The target is a VRR-NUC domain-containing protein from Bradyrhizobium.

Target sequence: MPIAKLGRGVRAAGRLTETQIQRAVVLHLRQRGVPGLVFCHCPNGGYRRPTEAAIFKALGVRAGVADLLLWHDGKSFALELKAPGGRPTEAQLAFLADFDEQGGFTAITDDLDRALATLTAWGLLRGKPG

Starting minibinder sequence: MPESIILTPELKKALGEIVEAAKTSPELTRKIYKKIVKEIKKQAPNIPEGMLIWLTVAMIPAAEKGEETFALKDLGFLGDR

Structure prediction before any mutation:
Amino acid sequence: MPIAKLGRGVRAAGRLTETQIQRAVVLHLRQRGVPGLVFCHCPNGGYRRPTEAAIFKALGVRAGVADLLLWHDGKSFALELKAPGGRPTEAQLAFLADFDEQGGFTAITDDLDRALATLTAWGLLRGKPG
Amino acid sequence: MPESIILTPELKKALGEIVEAAKTSPELTRKIYKKIVKEIKKQAPNIPEGMLIWLTVAMIPAAEKGEETFALKDLGFLGDR
């Protein structure tokens, strides 16, 4: 399949899906992430091994974990990505509230450009072409 | 932070223990997790507290395969490993 029209064709063809937004965000993080950035793409609908789920539960990680967790310079960030017009579940809101209470930075967005702007504002993406 | 965590024999053993404990005992799971955290912090003392759970789970498949290190960049997608 040809990799054509990334970015340019999206406006004419409609809105990106949640999965497309997630993949694009991950690509930007891999290409433009600041030195020392670590991130985990943990989609809520993703399959987990039963033992991993049990470990998360025992350690207090509940349903609703954000799709993207990031760490840099001793700071923790959580970014919840939604399909356009999508709303977070109660579980997702509870996770973000707990994450914020622990000193983490949180955001929710349904738009690729806003996701990238947030990551840039958090200091996680290099914003300058070479 | 380092680019990789060395999967020492102590860490590999603890990663195996937490898998077994998770099947039956949340309390034992938390105890073993604290041991895993101590081993990680010997190598990465400045590692963010919120990262430790995800790193622990991500290292389990690597430890099961007998890998000698786990690259932090590989934390990126837990569902594929």

All structures and binding changes here are computer predictions, not laboratory measurements.

## Mutant 1: V57H

With the starting design as the baseline, what does V57H do in the binder's third helix?

Result: Computed binding goes down sharply. In the baseline, Val57 rests against target Glu52 and Phe56. With histidine there, the model cannot place the binder reliably, which suggests that a larger, polar ring fits poorly in the space valine fills. The mutation is dropped.

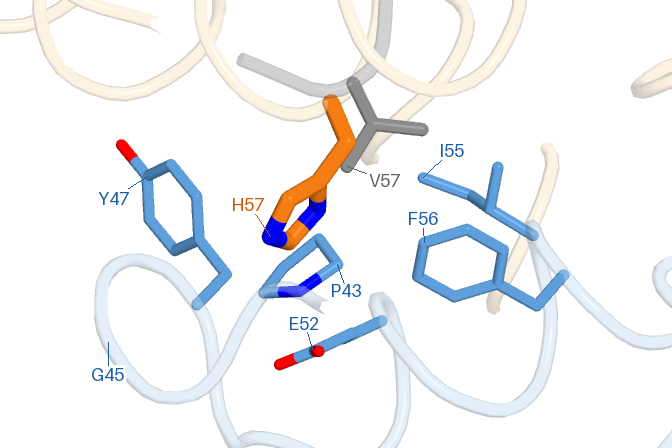
V57H near target Glu52 and Phe56, with the old side chain gray, the new one orange and target residues blue. Dashes in these pictures mark polar contacts in a single prediction; the discussion ignores those that don't recur across predictions.

## Mutant 2: L75I

How does L75I, a swap between isomers in the binder's fourth helix, affect predicted binding?

Result: It is greatly reduced. Leu75 sits against target Val38, Cys40 and Trp71, whereas isoleucine only grazes the surface. The binder shifts, picking up contacts with target Arg30 but losing the backbone hydrogen bond from its Gly76 to target Phe39. Isoleucine branches closer to the backbone, which may spoil the fit despite its similar hydrophobicity. Leu75 stays.

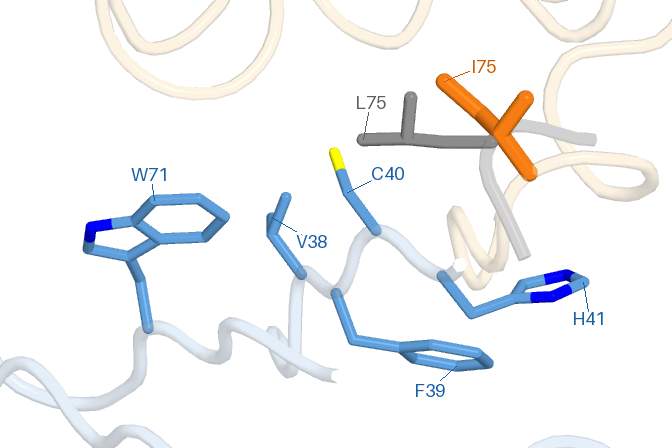
L75I beside target Val38, Phe39, Cys40 and Trp71.

## Mutant 3: R30Q, G50Q, L78K

What happens when the binder takes R30Q in helix 2, G50Q in helix 3 and L78K in its tail?

Result: Predicted binding is reduced. Gln30 preserves arginine's hydrogen bond to the backbone of target Ala58 but not its contact with Leu59, while Gln50 gains packing against target Trp71. Lys78 gives up leucine's contacts with target Cys40 and Cys42, and the binder moves, breaking its backbone bond to Phe39. These losses seem to outweigh the gain, and none of the mutations is kept.

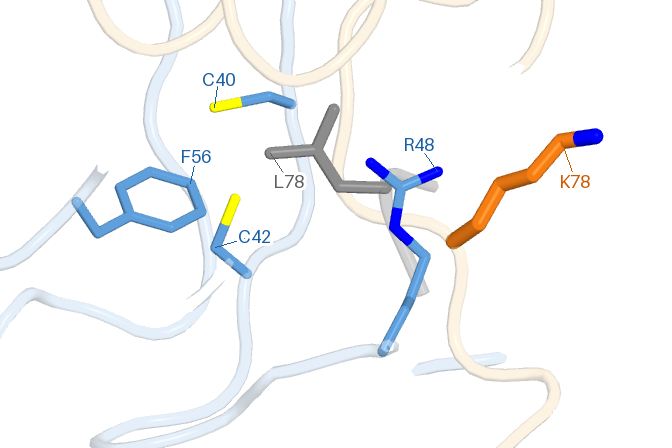
L78K with target Cys40, Cys42, Arg48 and Phe56.

## Mutant 4: P48L

What follows from P48L, in the loop leading into the binder's third helix?

Result: The mutant is less likely to bind, by the model. Pro48 lies against target Trp71, and leucine finds no lasting contact. Proline's ring often pairs well with aromatic side chains and may also hold this loop in shape. The baseline keeps it.

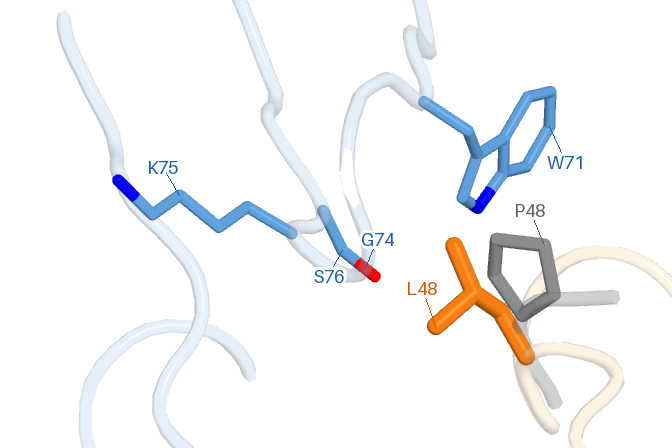
P48L near target Trp71, Gly74, Lys75 and Ser76.

## Mutant 5: L78V

How does the binder respond when L78V shortens a hydrophobic side chain in its tail?

Result: Computed binding goes down. Leu78 reaches target Cys40 and Cys42, but valine merely brushes target Leu37. The binder settles differently, and its Trp54 loses touch with target Trp71. Valine may lack the reach this spot needs, so hydrophobicity alone appears insufficient. Leu78 remains.

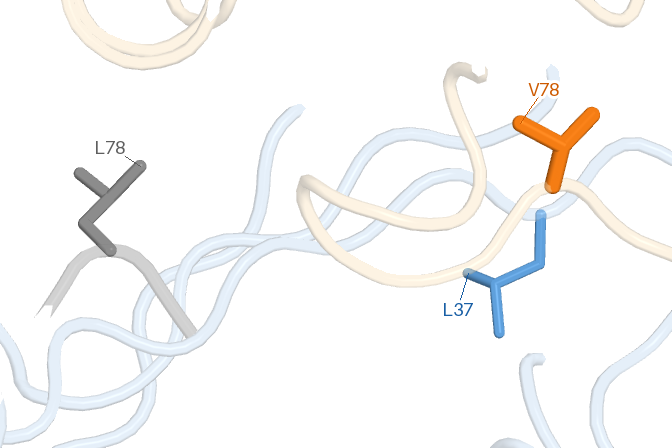
L78V near target Leu37, with the old binder superimposed on the mutant's pose.

## Mutant 6: M51H, I53T, W54F

What is the combined effect of M51H, I53T and W54F, all in the binder's third helix?

Result: Predicted binding is severely reduced, and no dependable arrangement emerges. In the baseline, Met51 covers target Val38 and Trp71, Ile53 meets target Phe56, Leu59 and Val61, and Trp54 spans a broad target patch including Cys42, Val65 and Leu69. Making two of these more polar and the third smaller probably erodes the nonpolar center of the interface, though their shares cannot be separated. All three are discarded.

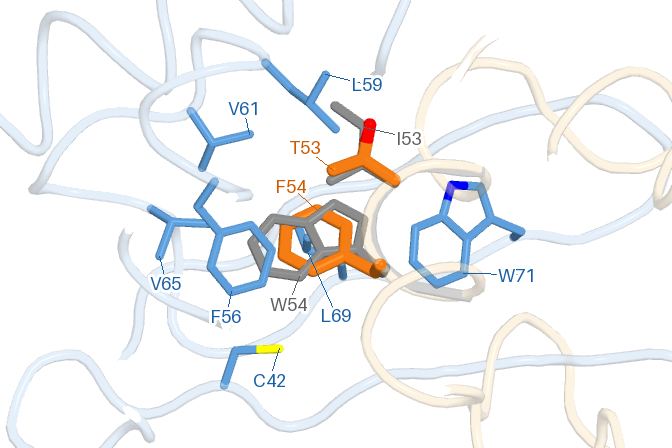
W54F and I53T overlaid on the baseline pose, among target Cys42, Phe56, Leu59, Val61 and Trp71.

## Mutant 7: M1Y, R30M, V57T

How does the binder fare with M1Y at its N-terminus, R30M in helix 2 and V57T in helix 3?

Result: By the model, it is far less likely to bind, and its position becomes uncertain. Met1 hardly meets the target in the baseline, but Arg30 bonds to the backbone of target Ala58 and Val57 contacts target Phe56. Methionine's side chain cannot donate that hydrogen bond, and threonine adds a hydroxyl at a packing site. Either could contribute, and the baseline stands.

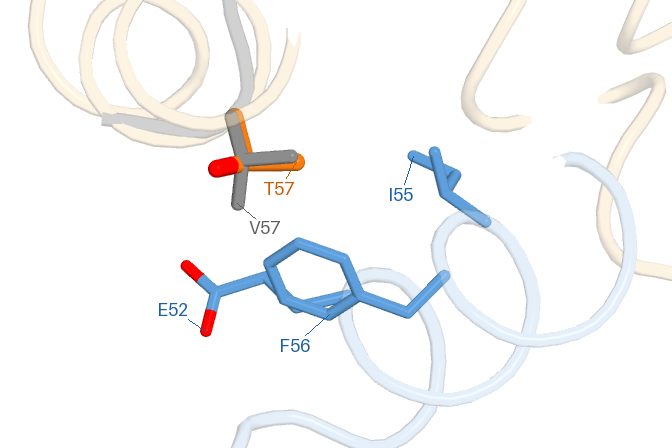
V57T with target Glu52, Ile55 and Phe56.

## Mutant 8: K23R, M51S, F77L

What comes of combining K23R, M51S and F77L in binder helices 1, 3 and 4?

Result: Computed binding drops steeply, leaving no trustworthy model of the complex. Of the original residues, only Met51 is firmly engaged, against target Val38 and Trp71. Its replacement by small, polar serine is a plausible cause, though not one tested alone. Nothing is carried forward.

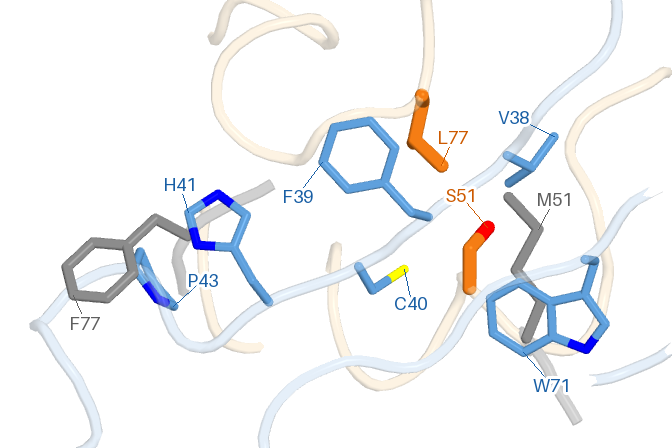
M51S and F77L near target Val38, Phe39, Cys40 and Trp71.

## Mutant 9: T29I

What does T29I, a change from polar to nonpolar, do in the binder's second helix?

Result: Predicted binding is improved. Thr29 contacts only target Ala58, while isoleucine also reaches Ile55 and Leu59 on the same target helix. Binder Ala22 gains a contact with target Thr51 as well. The larger hydrocarbon side chain appears to cover this hydrophobic helix face more fully. T29I joins the baseline.

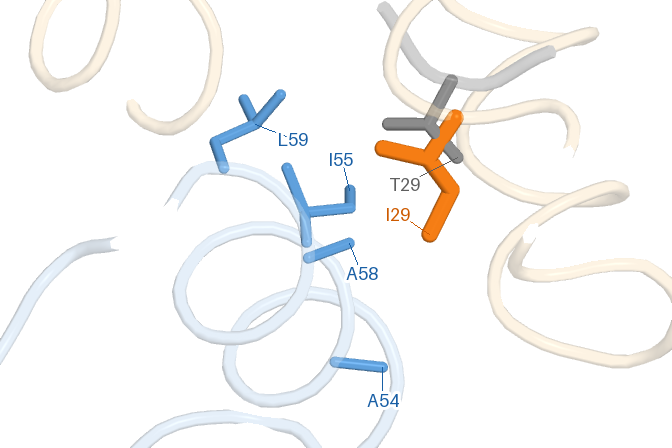
T29I beside target Ala54, Ile55, Ala58 and Leu59.

## Mutant 10: K23H, I29Y, Y33T

Starting from this baseline, what happens with K23H in binder helix 1 plus I29Y and Y33T in helix 2?

Result: There is a large fall in computed binding, and the model finds no convincing placement. In the baseline, Lys23 touches target Thr51, and both Ile29 and Tyr33 lean on target Leu59. Tyrosine may be too bulky at position 29 and threonine too short at 33, but neither is isolated here. The mutant is set aside.

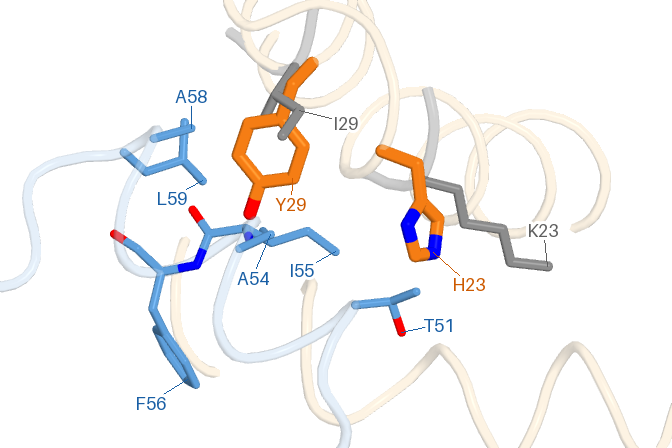
I29Y and K23H overlaid on the baseline pose, near target Thr51, Ile55, Ala58 and Leu59.

## Mutant 11: G76N, F77K, G79N

What is the effect of G76N, F77K and G79N, where the binder's fourth helix runs into its tail?

Result: Computed binding goes up greatly. Asn76 retains glycine's backbone bond to target Phe39, packs against that residue, and hydrogen bonds to target Arg30 through both backbone and side chain. Where Gly79 only skims target His41, Asn79 bonds to the backbone of His41 and Cys42 and touches Pro43. Lys77 largely gives up phenylalanine's contact with target Arg30.

The asparagine amides probably help by satisfying exposed polar groups, although no single mutation can take the credit. All three enter the baseline alongside T29I.

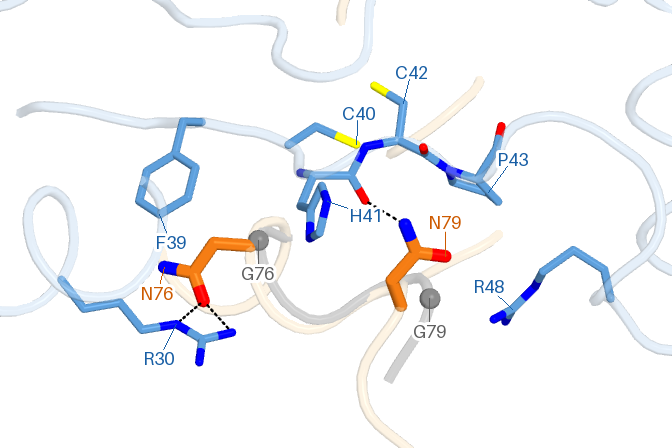
G76N and G79N with target Arg30, Phe39, His41, Cys42 and Pro43.

## Mutant 12: M51F

How does the updated baseline respond to M51F, an aromatic replacement in helix 3?

Result: Predicted binding is strongly reduced. Met51 contacts target Val38 and Trp71, while phenylalanine keeps Trp71 and trades Val38 for Cys40 and Leu69. Binder Ile53 and Trp54 both lose target Val61, and Trp54 also loses Val65. The rigid ring seems to make its contacts at its neighbors' expense, so Met51 is retained.

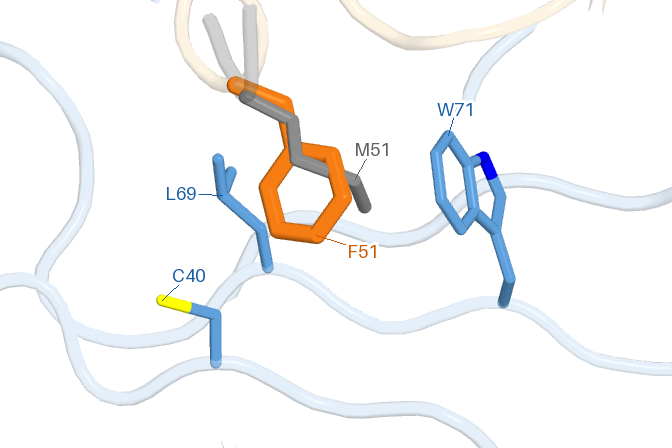
M51F among target Cys40, Leu69 and Trp71, with the old binder superimposed on the mutant's pose.

## Mutant 13: P48L, I53F, N76V

What do the binder's loop mutation P48L, I53F in helix 3 and N76V in helix 4 do together?

Result: The model rates binding much less likely and cannot settle on a complex. P48L is already unfavorable alone in the starting design. In addition, phenylalanine may crowd the space Ile53 fills among target Phe56, Leu59 and Val61, and valine cannot reproduce the side-chain bond from Asn76 to target Arg30. None is adopted.

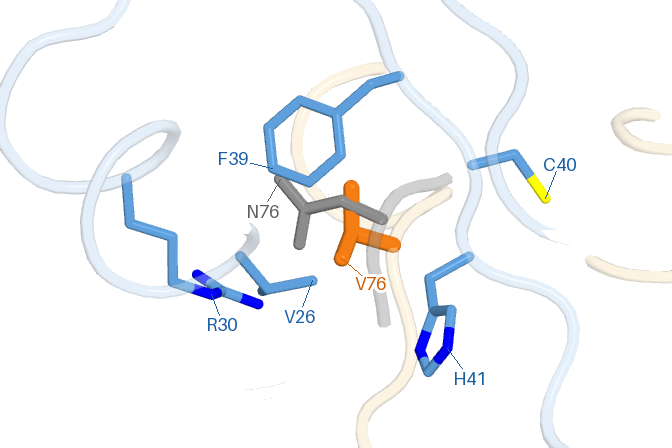
N76V near target Val26, Arg30, Phe39 and His41.

## Mutant 14: K23Q, L78F, N79E

Where does computed binding go with K23Q in binder helix 1 and L78F and N79E in the tail?

Result: It goes far down. Gln23 loosens lysine's contact with target Thr51, while Phe78 touches target Pro43, as Leu78 now does in the baseline. Glu79 loses asparagine's bonds to the backbone of target His41 and Cys42, and a salt bridge from binder Asp80 to target Arg30 disappears. One likely factor is that a carboxylate, unlike an amide, cannot donate hydrogen bonds. The baseline is unchanged.

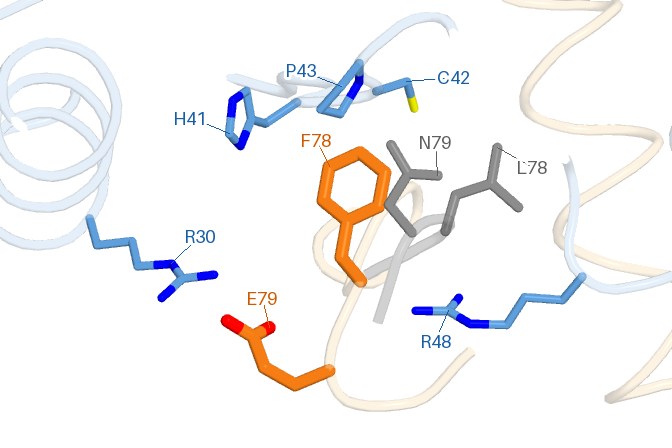
N79E and L78F near target His41, Cys42, Pro43 and Arg48, with the old binder superimposed on the mutant's pose.

## Mutant 15: M1L, R30H, D80T

What happens when M1L and D80T, at opposite ends of the binder, accompany R30H in helix 2?

Result: Predicted binding is reduced by a wide margin. Binder His30 still touches target Leu59 but lacks arginine's bond to the Ala58 backbone. The target's own Arg30 loses both its salt bridge with binder Asp80 and its bond to the backbone of binder Asn76. Position 1 has little contact either way, so the lost polar links are the likelier explanation. These mutations are left behind.

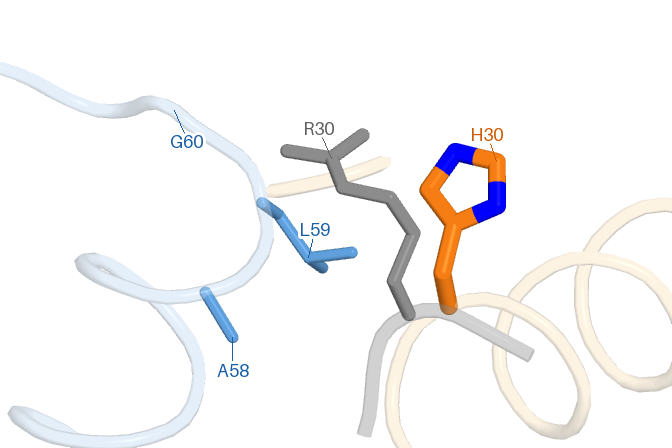
Binder R30H beside target Ala58, Leu59 and Gly60.

## Mutant 16: M51A, K77V, L78I

How does the binder do with M51A in helix 3, K77V in helix 4 and L78I in the tail?

Result: Computed binding goes down. Ala51 keeps target Trp71 but loses Val38, which binder Val77 now contacts. Ile78 leaves target Pro43 to pack against Leu37 and Phe39 and form backbone bonds with Gly36 and Leu37. Meanwhile, target Arg30 again loses its links to binder Asp80 and the Asn76 backbone. The new contacts apparently do not repay the losses, and the baseline holds.

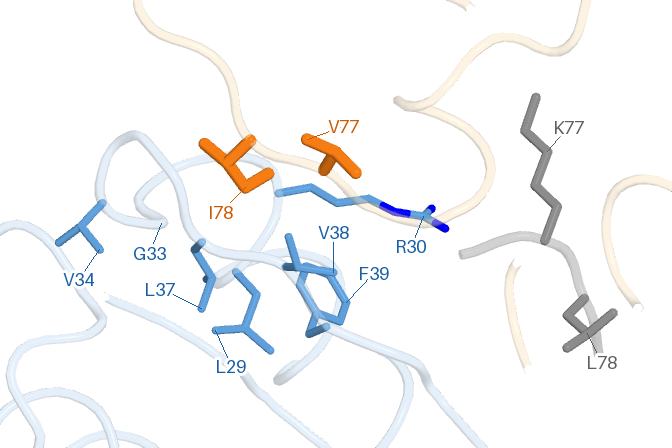
L78I and K77V near target Arg30, Leu37, Val38 and Phe39, with the old binder superimposed on the mutant's pose.

## Mutant 17: M51K

What does M51K do by placing a positive charge on the binder's third helix?

Result: The mutant is far less likely to bind, by the model. Lysine makes no stable contact where methionine covers target Val38 and Trp71. The binder shifts, separating its Arg30, Pro48 and Trp54 from target Ala58, Trp71 and Cys40, respectively. The cost of burying a charge on this nonpolar patch is a reasonable explanation. Met51 stays.

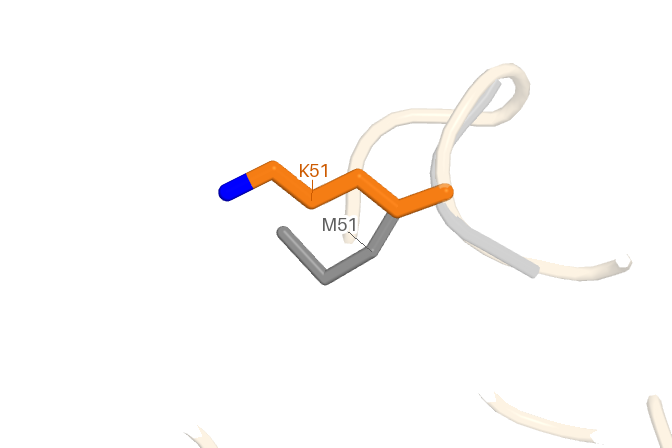
M51K, with the old binder superimposed on the mutant's pose.

## What the predictions favor

The best design carries T29I, G76N, F77K and G79N, and its predicted binding is greatly improved over the start.

Final sequence: MPESIILTPELKKALGEIVEAAKTSPELIRKIYKKIVKEIKKQAPNIPEGMLIWLTVAMIPAAEKGEETFALKDLNKLNDR

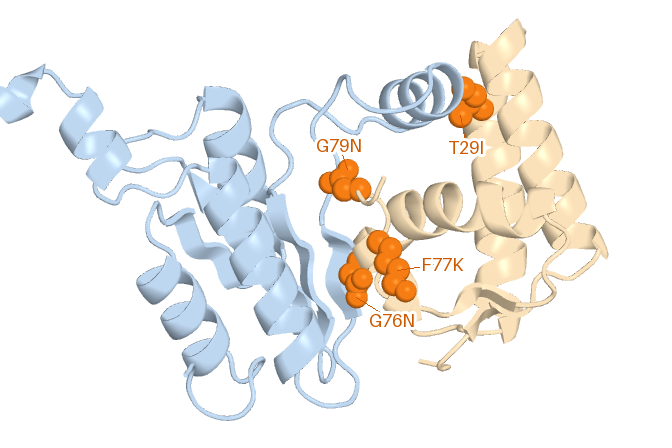
The final complex, with the target pale blue, the binder pale orange and the side chains from T29I, G76N, F77K and G79N as orange spheres.

The predictions favor a closely fitted hydrophobic center on binder helix 3. Trp54 spans the patch around target Cys42, Phe56 and Val61, flanked by aliphatic Ile53 and small Val57. Flexible Met51 covers target Val38 and Trp71, with binder Pro48 also against Trp71. On helix 2, a medium-sized nonpolar residue such as Ile29 suits target Ile55, Ala58 and Leu59, supported by binder Tyr33.

Around that center, the model prefers specific polar partners: binder Arg30 for the backbone of target Ala58, binder Asn76 and Asp80 for target Arg30, and binder Asn79 for the backbone of target His41 and Cys42. It also favors keeping the backbone bond to target Phe39. The side-chain preferences in this group rest on combined mutations and are individually less certain.

The predictions argue against a charge or an aromatic ring at binder position 51, histidine at 57 and leucine at 48. Even mild swaps such as L75I and L78V lower computed binding in the starting design, so shape appears to matter along with hydrophobicity. Avoid gaining new contacts by displacing the central packing or the tail's hydrogen bonds.